# A nanobody against a DUF3006 protein

A glycine, with no side chain to shield its backbone, sat in a loop beside the strands of the target, a DUF3006 domain-containing protein from Paenibacillus.

Target sequence: MKSKQAAQEQENYVMLEKNYVLRLKRLPDGVEGDVIMLDAKKPGQATHLFDAPKQSSVDELSAWARQALEAFREG

Starting nanobody: QLQLVESGGGLVQAGGSLRLSCTASGSTLEMGWFRQGPGKEREFVAWIVVLNGQTYYADSVKGRFTISRDNAKNTLYLQMNSLKSEDTAVYYCAAQPASGSENSKVWGKGTRVTVSS

Backbone model:
Amino acid sequence: MKSKQAAQEQENYVMLEKNYVLRLKRLPDGVEGDVIMLDAKKPGQATHLFDAPKQSSVDELSAWARQALEAFREG
Amino acid sequence: QLQLVESGGGLVQAGGSLRLSCTASGSTLEMGWFRQGPGKEREFVAWIVVLNGQTYYADSVKGRFTISRDNAKNTLYLQMNSLKSEDTAVYYCAAQPASGSENSKVWGKGTRVTVSS
Repeated sequence: MKSKQAAQEQENYVMLEKNYVLRLKRLPDGVEGDVIMLDAKKPGQATHLFDAPKQSSVDELSAWARQALEAFREG
Repeated sequence: QLQLVESGGGLVQAGGSLRLSCTASGSTLEMGWFRQGPGKEREFVAWIVVLNGQTYYADSVKGRFTISRDNAKNTLYLQMNSLKSEDTAVYYCAAQPASGSENSKVWGKGTRVTVSS
């Protein structure tokens, strides 16, 4: 079954944890993005938390974003 | 750039039913419907979190409207039953894009629903 294929084939995001999403913007020479928070109790009101600077791969950007998210919540 | 195209609006008698559709050109994290009645502000109708299927409804439509999504077709639906004259509005599809684009919420052009007495 390929019902999830379109979302996975486009892989435009990474779930960092529940309600925290790294959105990807693919570039010719890397990937950048931003981290948003989804509010399960306020539909349609996602919150932009911070930008994620360009990295050479999605794995590197995801690792950066997870660390940044921890720092963001502790600051 | 994510684009949303609504369809299915029209004229329907009170008590009747209508199904709206919205096809997205790309991946979305959340999708839903808002509406704007004559002389009114745009108001929330229904919302679905694509990631886990959770749905939300405005109190005025609970039990009458059902939001659903066909992930294979990237298409959002709104089944509207037991329609009332107060449901007359332009219905807008909206989505939170999954891509790291600059837009935090994207809107369709809307589809008109008119409920006659």

All structures and outcomes were computed, and none was measured in a laboratory. Numbering ran sequentially along each chain, without an antibody scheme. Each trial made substitutions in the template, the best binder up to that point.

## The binder's CDR2 and its surroundings

Trial 1, W47V/L51P/Q54D, was expected to enhance affinity and became the template. The starting nanobody could not be placed reliably, but now V47 lay against target A40 and G44, P51 met target M15, and D54 formed a salt bridge with target K18. Nonpolar packing and charge pairing both plausibly helped, though their effects were not separated.

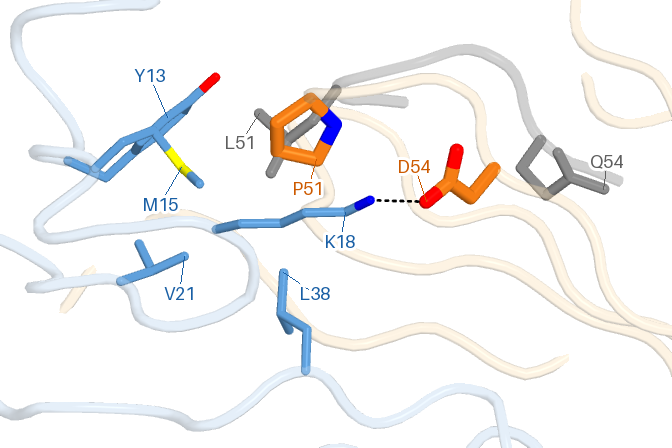
L51P/Q54D near target Y13, M15, K18, V21 and L38, with old side chains gray, new ones orange and target residues blue. Here and below, any dashes link polar atoms that lie close in one sampled model; the text goes by what most predictions agree on, which may be fewer bonds.

Trial 2, N52E/Y56F/P97D, was predicted to bind far worse. In the template, N52 grazed target K18 and N19, Y56 rested on target A40, and the P97 backbone hydrogen-bonded to target R23. The variant had no dependable placement, perhaps because of the added negative charge or the loss of proline's rigidity.

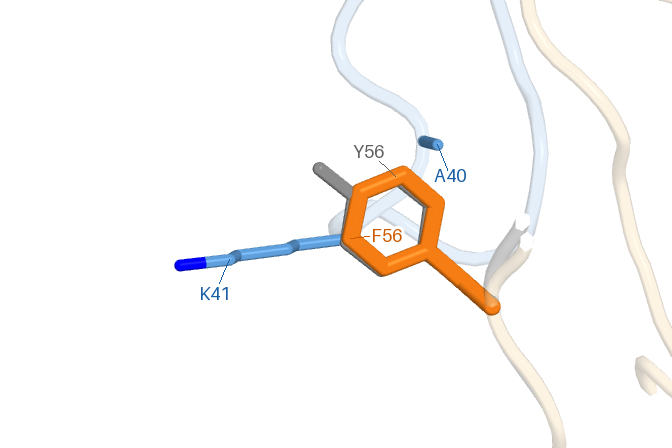
Y56F laid onto the template's pose, beside target A40 and K41.

## The target's strands and adjoining loop

In trial 3, L29G/Q96M/G100S was expected to reduce affinity sharply. L29 had nestled among target Y13, V21, R23 and L38, Q96 had met target I36 and A46, and G100 had shared a backbone hydrogen bond with target L24. Removing leucine from that largely nonpolar patch was a plausible cost, but the variant's pose was too uncertain to tell.

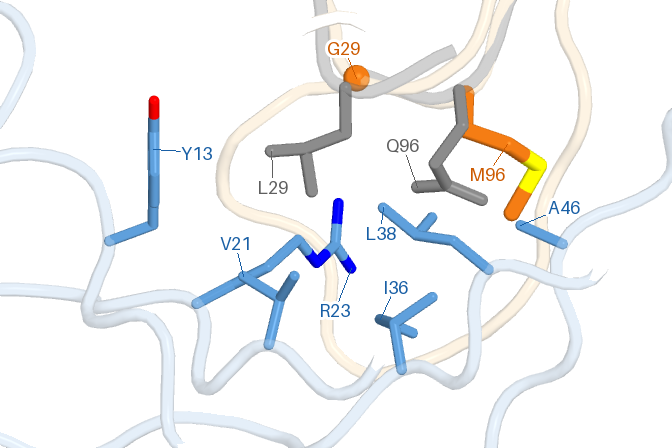
L29G/Q96M laid onto the template's pose, among target Y13, V21, R23, I36, L38 and A46.

Trial 4, Q96F/S101Y, was predicted to bind better and was carried forward. F96 kept glutamine's partners, target I36 and A46, offering them a nonpolar ring. Y101 lay against target K25, which serine had only brushed. Together the rings apparently outweighed the loss of L29's contact with target L38 and G100's bond to target L24.

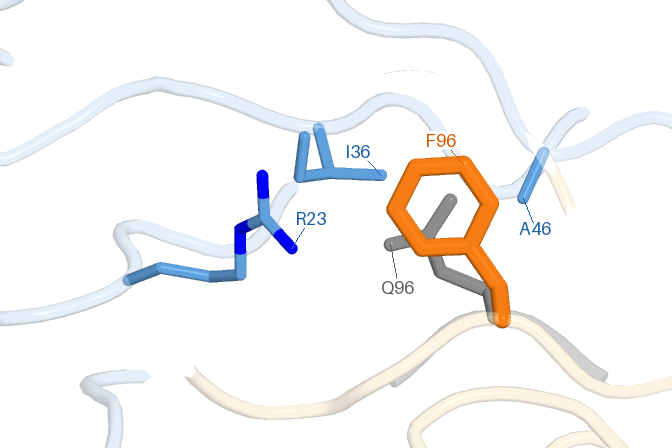
Q96F beside target R23, I36 and A46.

With V47I/F96I/K105D, trial 5 was predicted to bind much worse. I47 kept target P43 but lost G44, while I96 left target I36 for L38, G44 and Q45, retaining A46. D105 lacked lysine's hydrogen bond to the target G44 backbone. New bonds elsewhere seemingly did not repay this rearrangement around the loop.

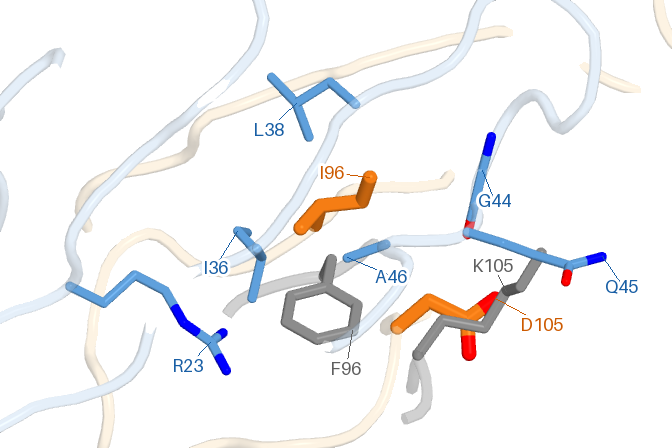
F96I/K105D with target R23, I36, L38 and G44 to A46.

Trial 6, E30F/F96L, was expected to reduce affinity greatly. E30 had hydrogen-bonded to the backbone of target A46, whereas F30, whose side chain could not, simply leaned on target G44 and Q45. L96 only skimmed target I36 and A46, where phenylalanine had packed. Either loss could have mattered.

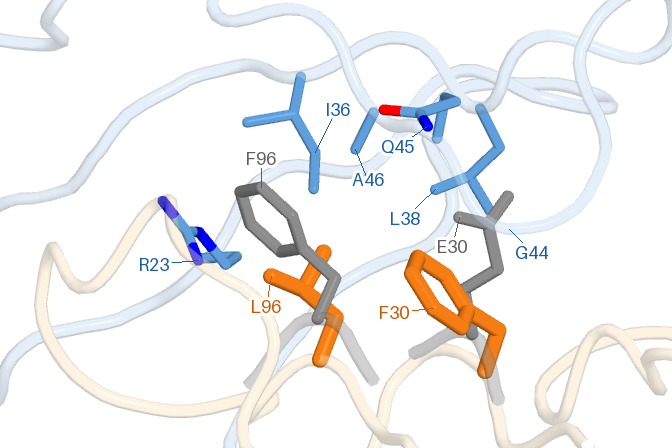
E30F/F96L near target R23, I36, L38 and G44 to A46.

S27K/N52Q/Y101W, in trial 7, was predicted to bind far worse. Binder positions 27 and 52 stayed at the fringe of the interface, and W101 met target K25 as tyrosine had. The contacts did not explain the drop.

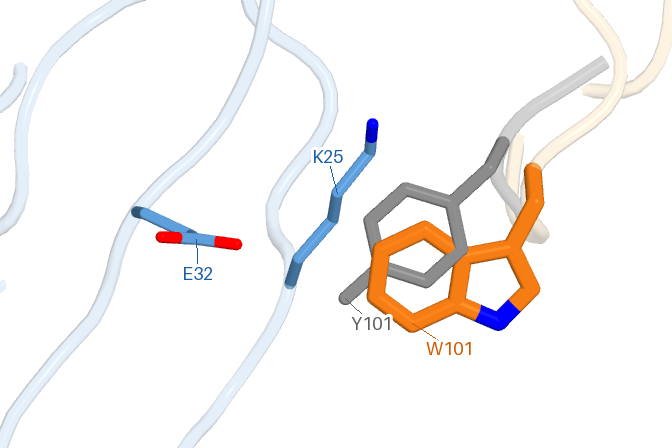
Y101W beside target K25 and E32.

Trial 8 combined E30F/V49I/F96I and was expected to reduce affinity steeply. The template's E30 bond to target A46, F96 packing against target I36 and A46, and faint V49 contact with target L38 gave way to an unreliable pose, leaving the cause unclear.

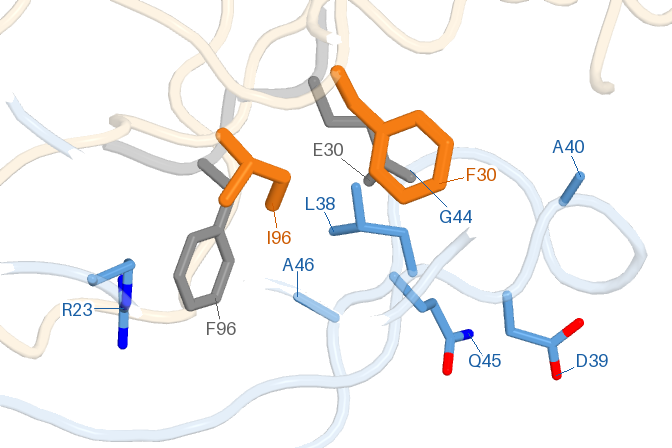
E30F/F96I with target R23, L38 to A40 and G44 to A46.

Trial 9, E30F/V49F, was predicted to bind about as well as the template, which was kept. F30 again lost the bond to target A46, but F49 reached target N19, L38, D39 and A40, where valine had hardly met L38. This wider packing, with new hydrogen bonds to target N12 and N19, may have offset the loss.

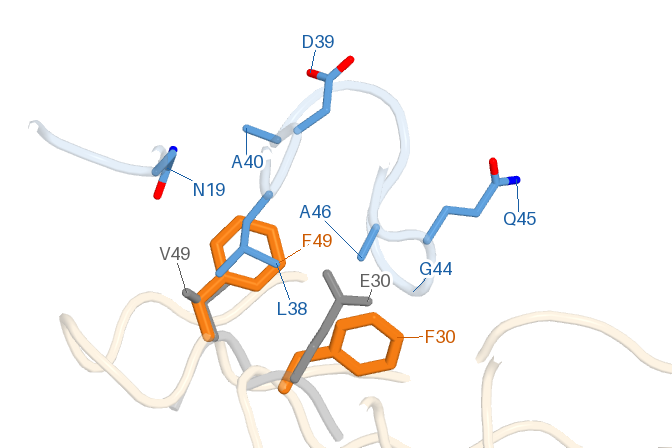
E30F/V49F among target N19, L38 to A40 and G44 to A46.

In trial 10, V47W/F96L was expected to enhance affinity, giving a new template. The restored W47 covered target P43 and G44, as valine had, but the pose shifted and L96 moved from target I36 and A46 to G44. E30 now touched target L38 and bonded to the backbone of G44 instead of A46, while S27 bonded to target N12. Since F96L had also appeared in trial 6, its value probably depended on the accompanying residues.

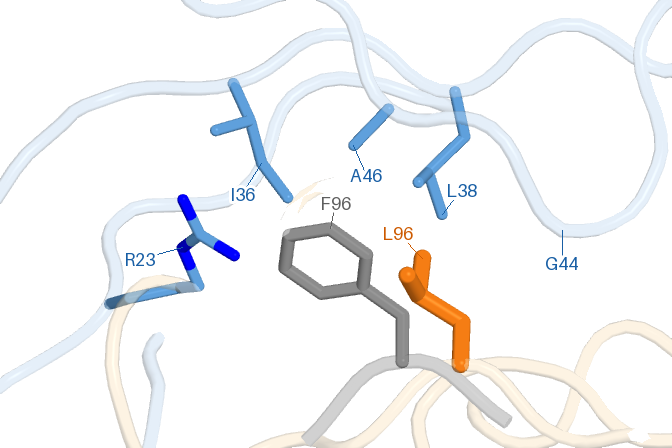
F96L near target R23, I36, L38, G44 and A46.

## The binder's CDR3 along the charged patch and loop backbone

Trial 11, Y101A/S104Y, was predicted to bind worse. In the shifted pose, Y101 had spread across target R23, K25, G33 and D34, whereas alanine scarcely reached R23. Y104 replaced serine's hydrogen bond to target Q45 with packing. Both the lost surface and the lost bond may have contributed.

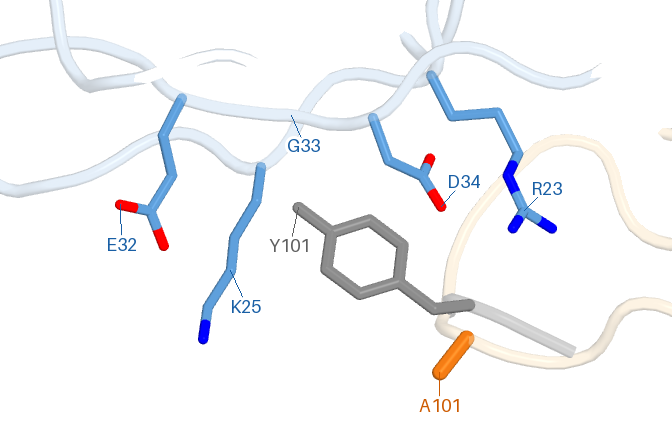
Y101A with target R23, K25 and E32 to D34.

For trial 12, E30F/S104G/K105L was expected to reduce affinity severely. F30 and L105 still touched the target, but the hydrogen bonds from the substituted positions to target P43, G44 and Q45 disappeared, and the pose moved. Nonpolar contact seemed a poor replacement for this polar network.

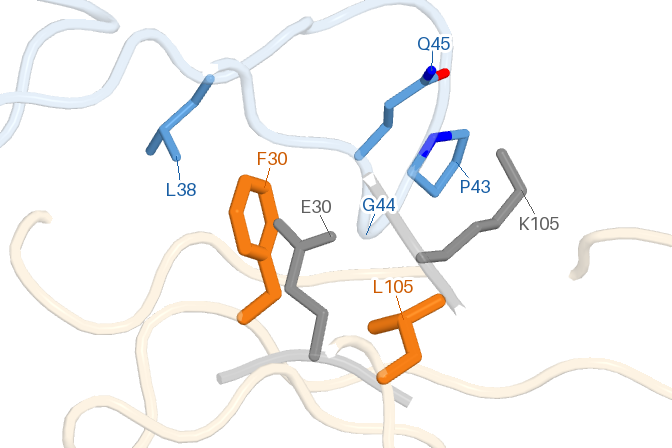
E30F/K105L beside target L38 and P43 to Q45.

Trial 13, Y101D/N103D, was predicted to bind far worse. Y101 had covered the charged patch, and N103 had hydrogen-bonded to target R23, Q45 and A46, but neither aspartate held a lasting contact. Repulsion from target E32 and D34 may have compounded the loss of the ring.

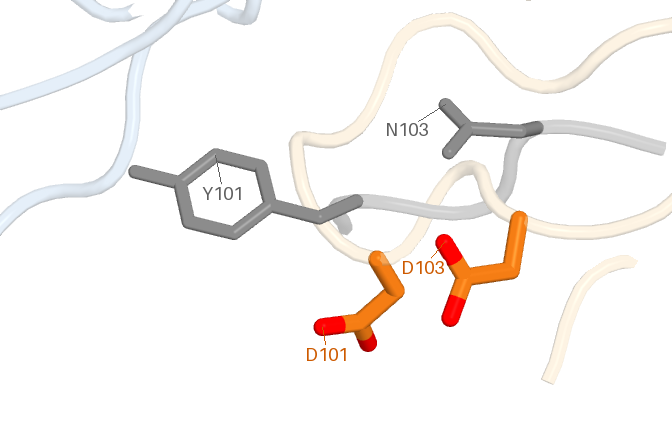
Y101D/N103D with the old binder laid onto the new pose and no target residue near enough to draw.

Y101R/K105G, in trial 14, was expected to reduce affinity. R101 formed salt bridges with target E32, D34 and D51 but gave up tyrosine's packing against R23 and K25. G105 kept the backbone pairing with target G44 while losing lysine's packing there and its bond to target P43. The new charge pairs apparently did not cover these losses.

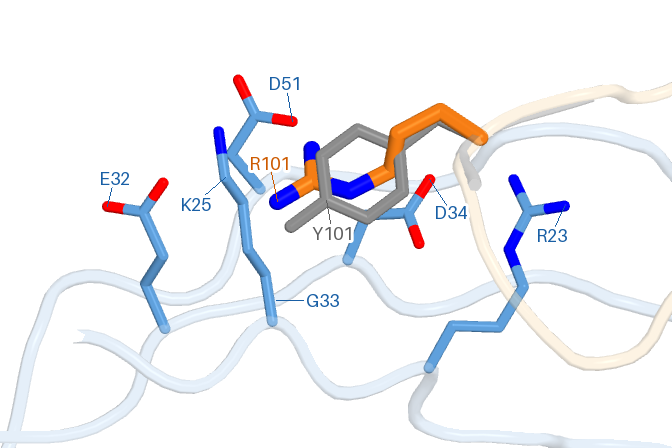
Y101R among target R23, K25, E32 to D34 and D51.

Trial 15, W47H/A98I/K105S, was predicted to bind much worse. I98 added target N12 to alanine's contact with Y13. However, H47 and L96 both lost target G44, and S105, though bonded to G44, lacked lysine's bond to target P43. A looser fit around the loop was one possible reason.

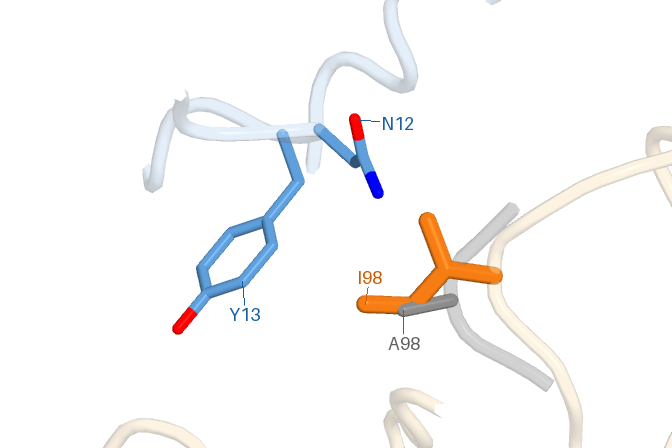
A98I beside target N12 and Y13.

In trial 16, N103G/K105Y was expected to reduce affinity greatly. G103 lost asparagine's hydrogen bonds and merely grazed target R23. Y105 bonded to the backbone of target Q45 and A46 instead of P43 and G44, and E30 lost its bond to target G44. Extra packing elsewhere appeared insufficient to compensate.

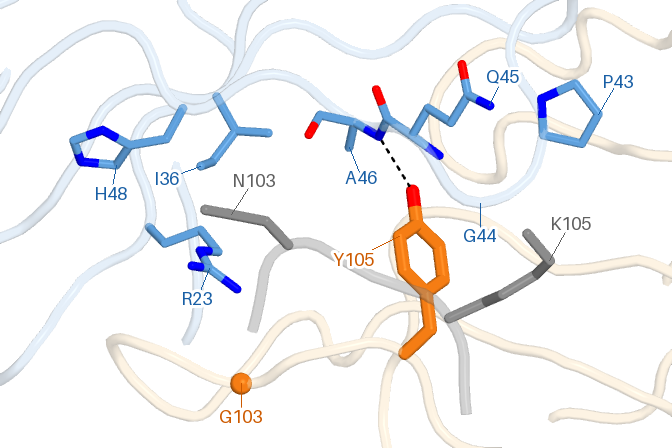
N103G/K105Y with target R23, I36, P43 to A46 and H48.

## The whole interface

The best design came from trial 10 and was predicted to bind far better than the start, with a confidently modelled interface. It carried L51P/Q54D/Q96L/S101Y, with position 47 back at tryptophan.

Its sequence: QLQLVESGGGLVQAGGSLRLSCTASGSTLEMGWFRQGPGKEREFVAWIVVPNGDTYYADSVKGRFTISRDNAKNTLYLQMNSLKSEDTAVYYCAALPASGYENSKVWGKGTRVTVSS

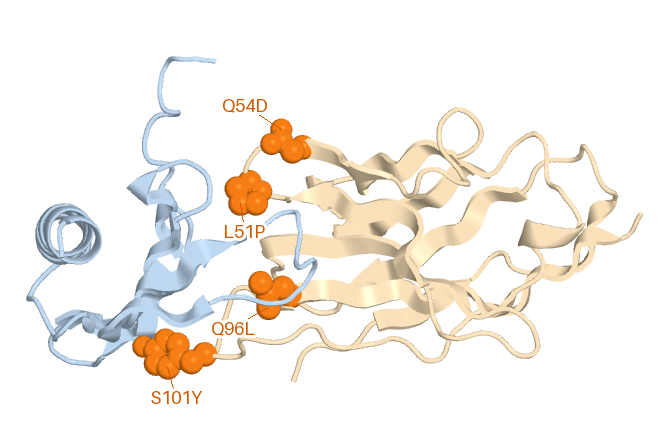
The whole complex, with the target pale blue, the binder pale orange and the L51P/Q54D/Q96L/S101Y side chains as orange spheres.

The predictions favored a binder that enclosed the target's P43 to A46 loop, with nonpolar bulk from F44, W47 and L96 and hydrogen bonds from E30, N103, S104 and K105. Across the strands, they favored tyrosine at binder position 101 over target R23 and K25, and nonpolar L29 and P51 against target Y13, V21 and M15. At the edges, acidic D54 paired with target K18, and aromatic Y56 covered target A40.

Because substitutions always came in groups, these preferences remained inferences. The predictions argued against stripping the binder's L29 side chain, placing isoleucine at 96, or replacing Y101, N103 or K105, and they tolerated E30F only alongside V49F. Above all, they favored keeping the hydrogen bonds to the target's loop over trading them for extra packing.